The binder covers a surface of photoactive yellow protein from Sphaerotilaceae that is made mostly of loops, bordered by short stretches of helix and strand. The starting design, an 84-residue minibinder, meets this surface chiefly through its second helix and second strand, with further contact from a loop near its C-terminus.

Target sequence: MTATQLNALAFDQPELLSALDGLDDAALDEVSFGVIGFDAEGVVRRYNSTESRLAGLRPERVLGLQFFGVVSQCMNNYLVAQRFEDCLAQGEPLDAMLDYVLTLRMKPTKVKMRLLSHPAHDMRYICILR

Starting binder sequence: MTELEKAVAEAYEAYRKKGGKVVLNLKKLSIEENKELEYVIADFMEKIYSQGEDNFYMFHQRDGDDFNLIVLPKSMPFSDESDN

Predicted starting complex, target first:
């Protein structure tokens, strides 16, 4: 892996949560995969242009809303939302990659998802590679 | 036809008859069944969409210890009805 690749974050790189948390919004918009950041109360605080374009939702329609209850109801299940809740309750970090199918506001779309949280960080992330 | 496939078809038929949002409560599912359900939903949607009937979305979500299978018309607003 070269220094040039460190300027373009890889979906599968180690320590992705800390790397994303360190990016300002302009840099987050340059990331090649979709990134959604939500706080401990589930409110969307970060939403990069890659995800906005691919999901077809403008940031003003997403930022400030409940992620699992409003924005992405199809992820409000045992595979995604529950895993964040379980890790929070156990005080354990979450870094999981899974295959998933998006079915809300688009035709069924196979993706890879990465779920990221850590007790030392306020922001939680879902990354989506299409 | 598996039980998940039957549930998905039942929810769609109810949507067709009602003409609006359908919520079908399912028994508590294992993690494996939850994963299977997402693919069963996706396969079903692809089949119906290929027949030209693409006016809906389908997904499942938590309901306490249970799960709901939801069929939602594309015309329904982004925010849910509870925001009223």
């Amino acid at each position: 892996m070269t220094a040039t690749q460190l300027n373009a974050l890889a979906f599968d790189q180690p320590e992705l949560l800390s790397a994303l948390d360190g990016l300002d919004d302009a840099a987050l918009d340059e990331v090649s995969f979709g990134v959604i950041g939500f706080d401990a109360e589930g409110v969307v605080r970060r939403y990069n242009s890659t995800e906005s374009r691919l999901a077809g939702l403008r940031p003003e329609r997403v930022l400030g809303l409940q992620f699992f209850g409003v924005v992405s109801q199809c992820m409000n299940n045992y595979l995604v939302a529950q895993r964040f809740e379980d890790c929070l309750a156990q005080g354990e970090p979450l870094d999981a990659m899974l295959d998933y199918v998006l079915t809300l506001r688009m035709k069924p779309t196979k993706v890879k998802m990465r779920l990221l949280s850590h007790p030392a960080h306020d922001m939680r992330y879902i990354c989506i590679l299409r | 036809m598996t039980e998940l496939e039957k549930a998905v078809a039942e929810a769609y038929e109810a949507y067709r008859k009602k003409g609006g949002k359908v919520v079908l409560n399912l028994k508590k599912l294992s993690i494996e069944e939850n994963k299977e359900l997402e693919y069963v939903i996706a396969d079903f949607m692809e089949k119906i969409y290929s027949q030209g009937e693409d006016n809906f979305y389908m997904f499942h979500q938590r309901d306490g210890d249970d799960f709901n299978l939801i069929v939602l018309p594309k015309s329904m607003p982004f925010s849910d009805e509870s925001d009223n």

All structures and effects on binding described here come from a prediction model, and none is measured in the laboratory. Each step makes one or two mutations in the baseline, the best binder up to that point, and is judged against it.

## Step 1: Lys28 and Arg62

Mutating Lys28 to Leu and Arg62 to Tyr makes the design far less likely to bind, by the model. In the baseline, Lys28 only grazes target Tyr78, whereas Arg62 hydrogen-bonds to target Asn76 and Gln82 and forms a salt bridge with Glu85. Tyrosine cannot supply that charge, which is a plausible cause, but the variant has no reliable predicted pose and the mutations are not separated.

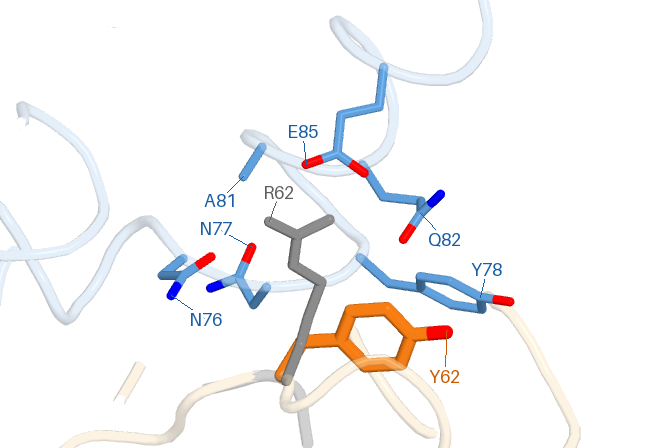
Arg62 to Tyr, overlaid on the baseline pose, with the old side chain gray, the new one orange and target residues, including Asn76, Gln82 and Glu85, blue. Each close-up shows one of several predicted models, with close polar atoms joined by dashes; the text counts only contacts that most of the models share.

## Step 2: Phe78

Phe78 to Leu leaves the predicted likelihood of binding about the same, and the baseline stays. From the C-terminal loop, phenylalanine rests against target Leu57, Val70, Val71 and Arg105, while leucine reaches only Arg105. The ring's hydrophobic contacts seem to contribute little in this background.

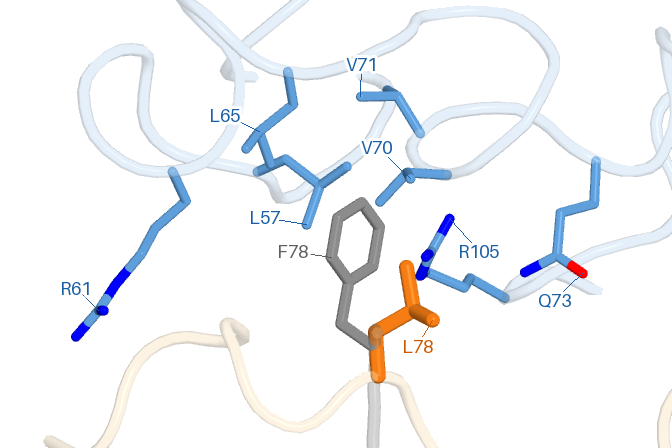
Phe78 to Leu, with target Leu57, Val70, Val71 and Arg105.

## Step 3: Phe67

With Phe67 to Thr, the model finds binding far more likely, and the variant becomes the baseline. Either side chain at this third-strand position merely brushes target Tyr78. Elsewhere, binder His60 gains contact with target Leu79, and binder Gln61 trades contact with target Asn76 for a hydrogen bond to the Gln73 backbone. The benefit appears indirect: a smaller residue well suited to strands may let the second strand settle against the target.

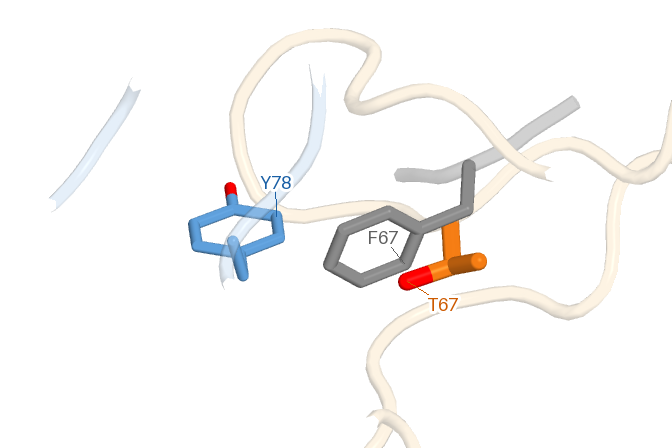
Phe67 to Thr, beside target Tyr78.

## Step 4: Leu72

Leu72 to Val makes no appreciable difference to predicted binding and is not kept. Both hydrophobic side chains sit in the third strand, at the edge of contact with target Leu104, so shortening the residue removes little from the interface.

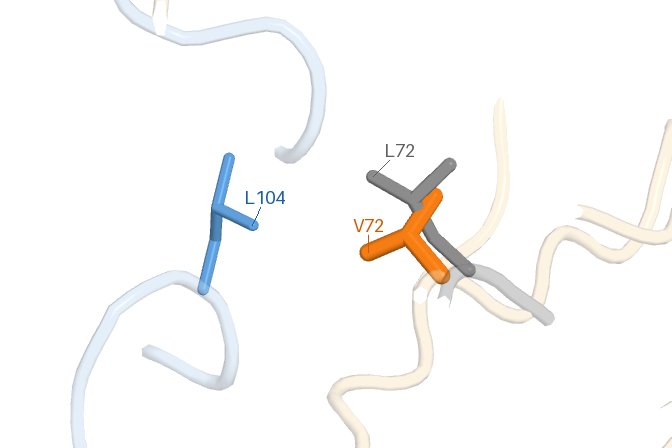
Leu72 to Val, beside target Leu104.

## Step 5: Tyr57

After Tyr57 to Asp, the design is about as likely to bind, by the model, and the baseline is unchanged. This second-strand tyrosine lies against target Leu104, Arg105 and Met106. Aspartate keeps the Leu104 contact and hydrogen-bonds to the Arg105 backbone, which may offset the loss of the ring.

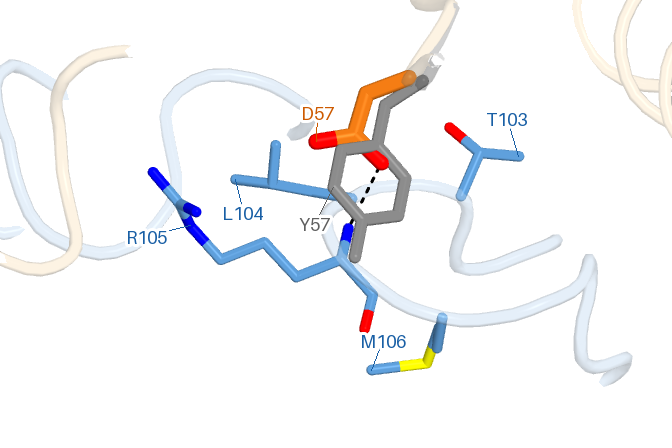
Tyr57 to Asp, with target Leu104, Arg105 and Met106.

## Step 6: Asp65

Asp65 to Gly raises the modelled likelihood of binding and is carried forward. Aspartate in this loop hardly reaches target Tyr78, but glycine hydrogen-bonds to it through the backbone. The backbone of binder Asp66 also gains a bond to Tyr78, while that of Gly64 loses one. Glycine allows backbone angles that other residues disfavor, which probably helps the loop turn toward the tyrosine.

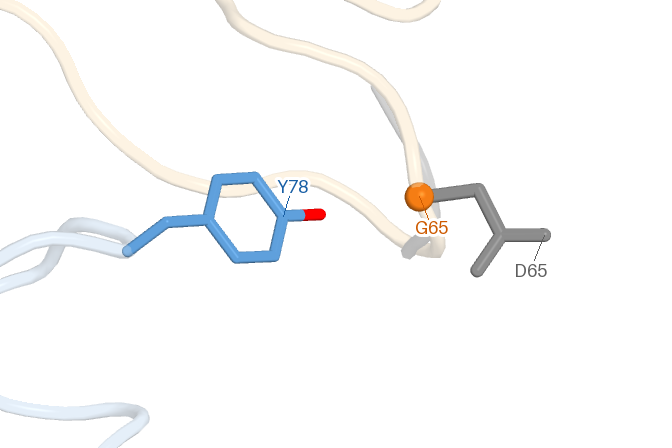
Asp65 to Gly, beside target Tyr78.

## Step 7: Tyr49 and Gly64

Together, Tyr49 to Arg and Gly64 to Asn make binding far less likely in the model, and both are dropped. Tyr49, on the second helix, lies against target Lys107 and Pro108; arginine instead hydrogen-bonds to the target Met106 backbone. Binder Met45 loses target Thr103 and Pro108, and binder Glu46 also loses Pro108, suggesting that this end of the helix loosens. Position 64 stays marginal to target Tyr78, though replacing its glycine could strain the loop, so neither mutation can be singled out.

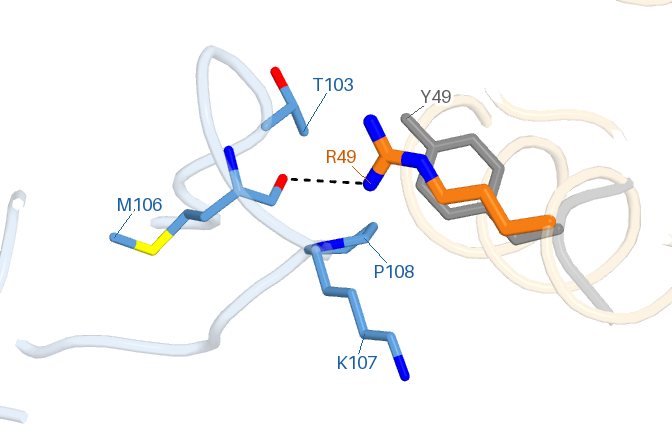
Tyr49 to Arg, with target Met106, Lys107 and Pro108.

## Step 8: Arg62

Arg62 to Asn alone yields a design far less likely to bind, by the model, so arginine stays. Asparagine preserves the backbone pairing with target Asn76 and a hydrogen bond to Gln82, but loses the side-chain bond to Asn76 and the salt bridge with Glu85. Binder Asp66 also releases target Tyr78. Arginine's reach and positive charge appear to matter, consistent with step 1.

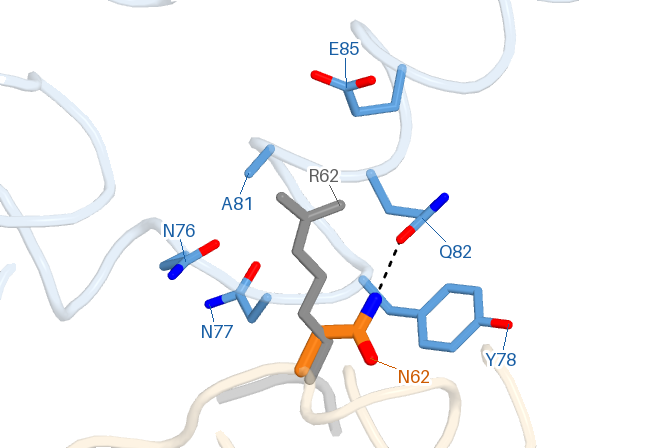
Arg62 to Asn, with target Asn76, Gln82 and Glu85.

## Step 9: Glu46

The model rates Glu46 to Ser about level with the baseline, which stands. Serine on the second helix scarcely reaches target Pro108, which glutamate contacts, and binder Ala42 loses that proline too. These particular contacts seem dispensable.

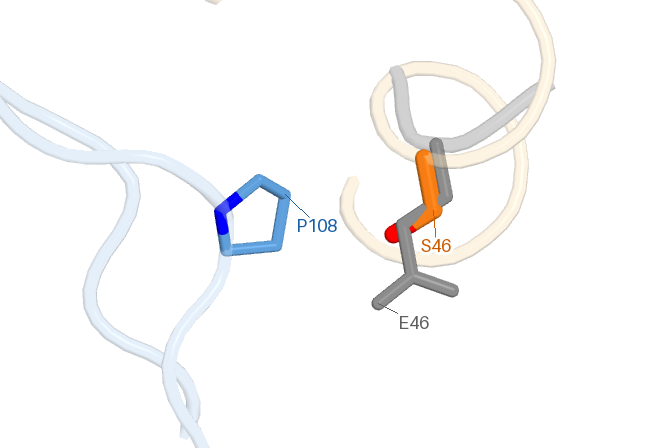
Glu46 to Ser, beside target Pro108.

## Step 10: His60

His60 to Ser lowers the predicted likelihood of binding and is set aside. Histidine extends from the second strand onto target Asn77 and Leu79, whereas serine makes only glancing contacts. On the binder's helix, Asn34 loses target Leu79, and Glu38 loses both target Tyr100 and its hydrogen bond to the Val101 backbone. The ring may therefore help seat the helix as well as the strand.

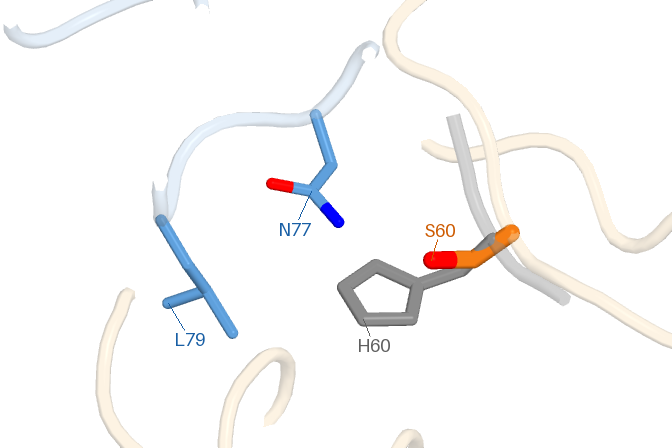
His60 to Ser, with target Asn77 and Leu79.

## Step 11: His60 again

His60 to Ala also leaves the design less likely to bind in the model, and histidine is retained. Alanine gives up the packing against target Asn77 and Leu79, and the same helix contacts disappear. Since small polar and small nonpolar residues fare alike, the missing bulk of the ring is the likelier explanation.

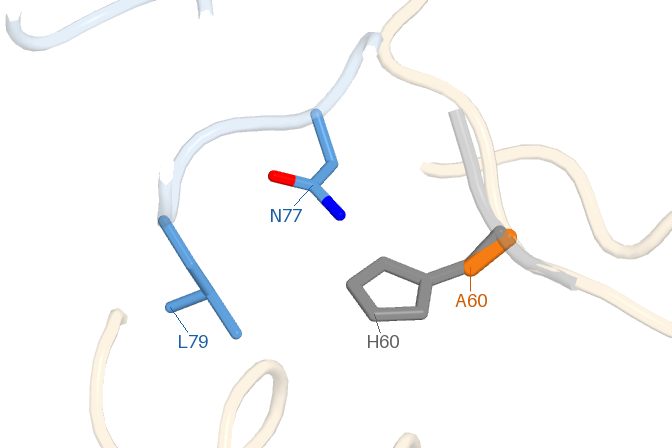
His60 to Ala, with target Asn77 and Leu79.

## Step 12: Ile31

Predicted binding is essentially unmoved by Ile31 to Leu, which is not adopted. Isoleucine, early in the second helix, leans on target Tyr78 and Leu79, while its differently branched isomer only skims them. Close packing here appears to add little.

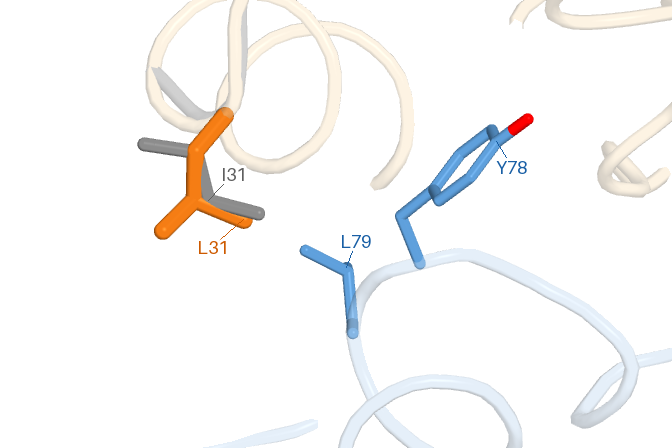
Ile31 to Leu, with target Tyr78 and Leu79.

## Step 13: Glu38

Glu38 to Phe makes binding less likely, by the model, and is discarded. Glutamate on the second helix lies against target Tyr100 and Val101 and hydrogen-bonds to the Val101 backbone. Phenylalanine keeps the packing but cannot form that bond. It also reaches target Leu79, which binder Asn34 and His60 then lose, so the ring may be crowding out its neighbors.

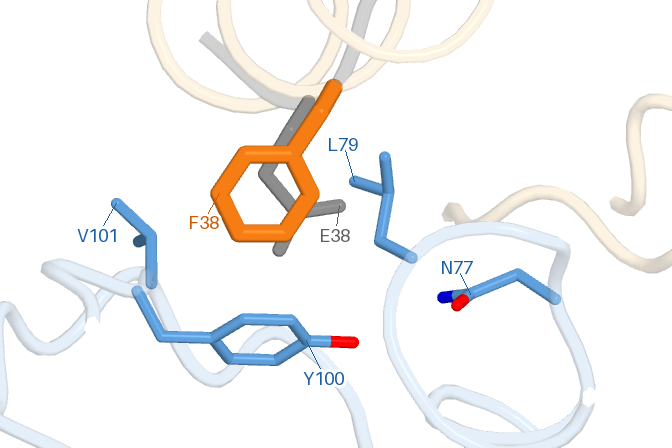
Glu38 to Phe, with target Leu79, Tyr100 and Val101.

## Step 14: Phe59

With Phe59 to Asn, the modelled chance of binding falls, and the baseline holds. Phenylalanine on the second strand spans target Gln73, Cys74 and Leu104; asparagine retains only Cys74. Binder Gln61 also loses its bond to the target Gln73 backbone. A small amide probably cannot cover this partly hydrophobic patch as the ring does.

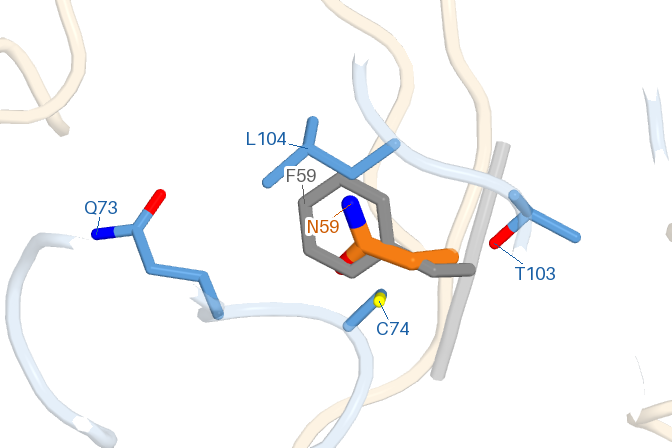
Phe59 to Asn, with target Gln73, Cys74 and Leu104.

## Step 15: Gly65

The model judges Gly65 to Lys less likely to bind, so glycine remains. The backbone bonds from binder positions 65 and 66 to target Tyr78 vanish, and the one from binder Gly64 returns, reversing step 6. Acidic and basic residues both trail glycine, which points to backbone freedom rather than charge.

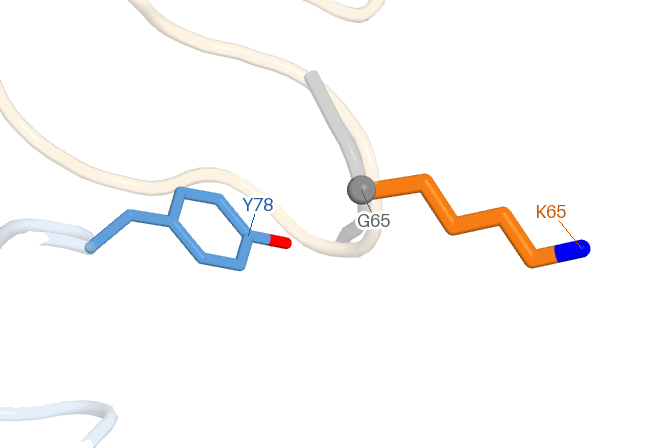
Gly65 to Lys, beside target Tyr78.

## Step 16: Met45 and Asp63

Combining Met45 to Asn with Asp63 to Trp makes predicted binding far less likely, and neither is kept. Methionine on the second helix bridges target Thr103 and Pro108, but the shorter, polar asparagine reaches only Pro108. Binder Asn34, Glu38 and Glu46 also lose packing. Position 63 only grazes target Tyr78 either way, so the contacts point toward Met45, although a cost from the bulky tryptophan cannot be excluded.

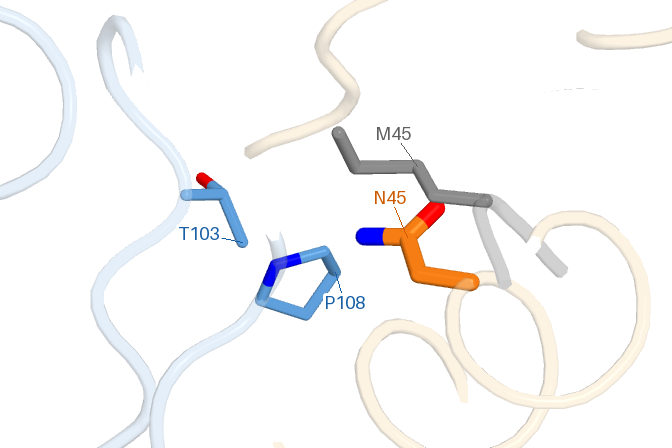
Met45 to Asn, with target Thr103 and Pro108.

## Step 17: Met45 and Asp66

Met45 to His, paired with Asp66 to His, is far less likely to bind, by the model, and the baseline stays. Histidine at 45 keeps target Pro108 but loses Thr103, perhaps because a rigid ring adapts less readily than methionine. In the third strand, position 66 loses its backbone bond to target Tyr78, and farther along binder Phe78 leaves target Arg105. Either mutation, or both, could account for the drop.

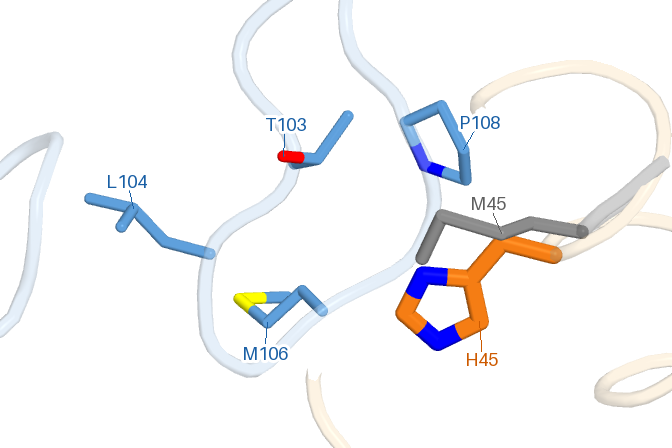
Met45 to His, with target Thr103, Leu104, Met106 and Pro108.

## Step 18: Pro77

Pro77 to Val makes the design more likely to bind in the model and enters the baseline. Proline in the C-terminal loop has no consistent target contact, whereas valine lies against target Leu104 and Arg105. Binder Phe78 gains target Arg61 and Leu65 and exchanges its packing against Arg105 for a backbone hydrogen bond. Removing proline's constraint may let the loop lie closer, evidently outweighing the loss of the bond between binder Glu38 and target Val101.

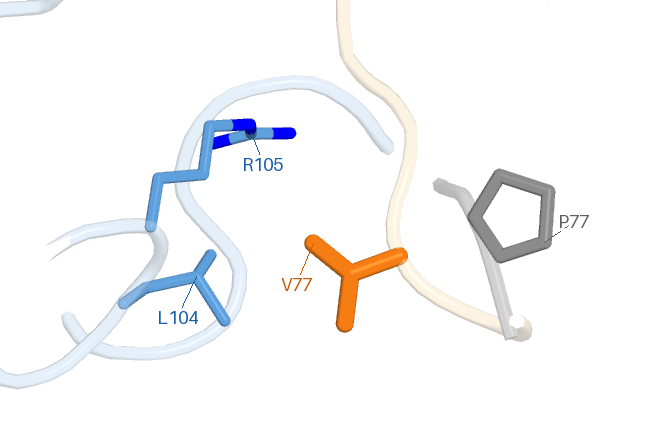
Pro77 to Val, with target Leu104 and Arg105.

## Step 19: Glu38 and Tyr57

Glu38 to Gln and Tyr57 to Ser together increase the predicted likelihood of binding, and both are kept. Glutamine still contacts target Tyr100 and replaces packing against Val101 with a hydrogen bond to its backbone. Serine gives up target Arg105 but stays against Leu104 and bonds to its backbone. Binder Phe78 gains target Val70 and Val71, while binder Asp80 swaps a salt bridge with target Arg61 for a backbone bond. Both new side chains can donate or accept hydrogen bonds, which may suit exposed backbone, but their separate contributions are unknown.

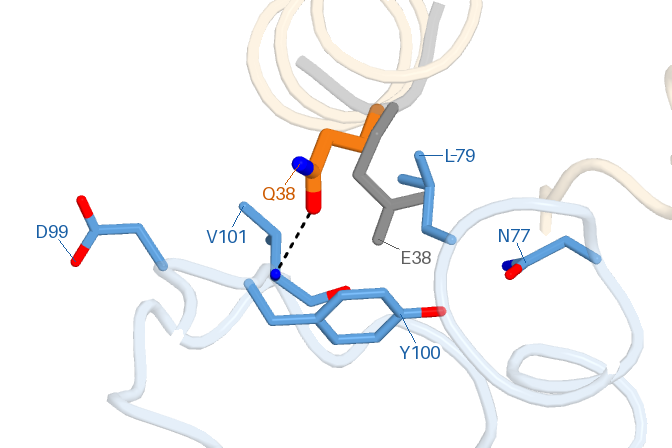
Glu38 to Gln, with target Leu79, Tyr100 and Val101.

## The resulting design

The best design overall is that of step 19, which is far more likely to bind than the start, by the model. It carries Glu38 to Gln, Tyr57 to Ser, Asp65 to Gly, Phe67 to Thr and Pro77 to Val, and its interface is predicted with confidence.

Final binder sequence: MTELEKAVAEAYEAYRKKGGKVVLNLKKLSIEENKELQYVIADFMEKIYSQGEDNFSMFHQRDGGDTNLIVLPKSMVFSDESDN

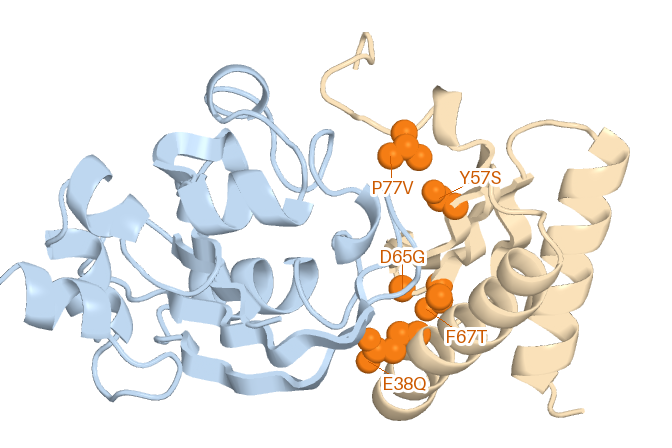
The whole final complex, with the target pale blue, the binder pale orange and side chains that differ from the start as orange spheres.

The predictions favor a binder anchored by its second strand: a large hydrophobic side chain at 59 against target Cys74 and Leu104, histidine at 60 against target Asn77 and Leu79, and arginine at 62 reaching target Asn76, Gln82 and Glu85. On the helix, they favor a slender polar residue at 38 that can bond to the target Val101 backbone. They also appear to favor binder Met45 and Tyr49 over the target loop from Thr103 to Pro108, though that evidence comes only from paired mutations.

Around this core, the model prefers glycine at binder position 65, threonine over phenylalanine at 67 and valine over proline at 77. It accepts small polar residues at 57 and tolerates the substitutions tried at 31, 46, 72 and 78. The changes to avoid, by these predictions, are shrinking the side chains at 59, 60 or 62, placing a bulky aromatic ring at 38, and replacing the glycine that appears to let the binder's loop meet target Tyr78.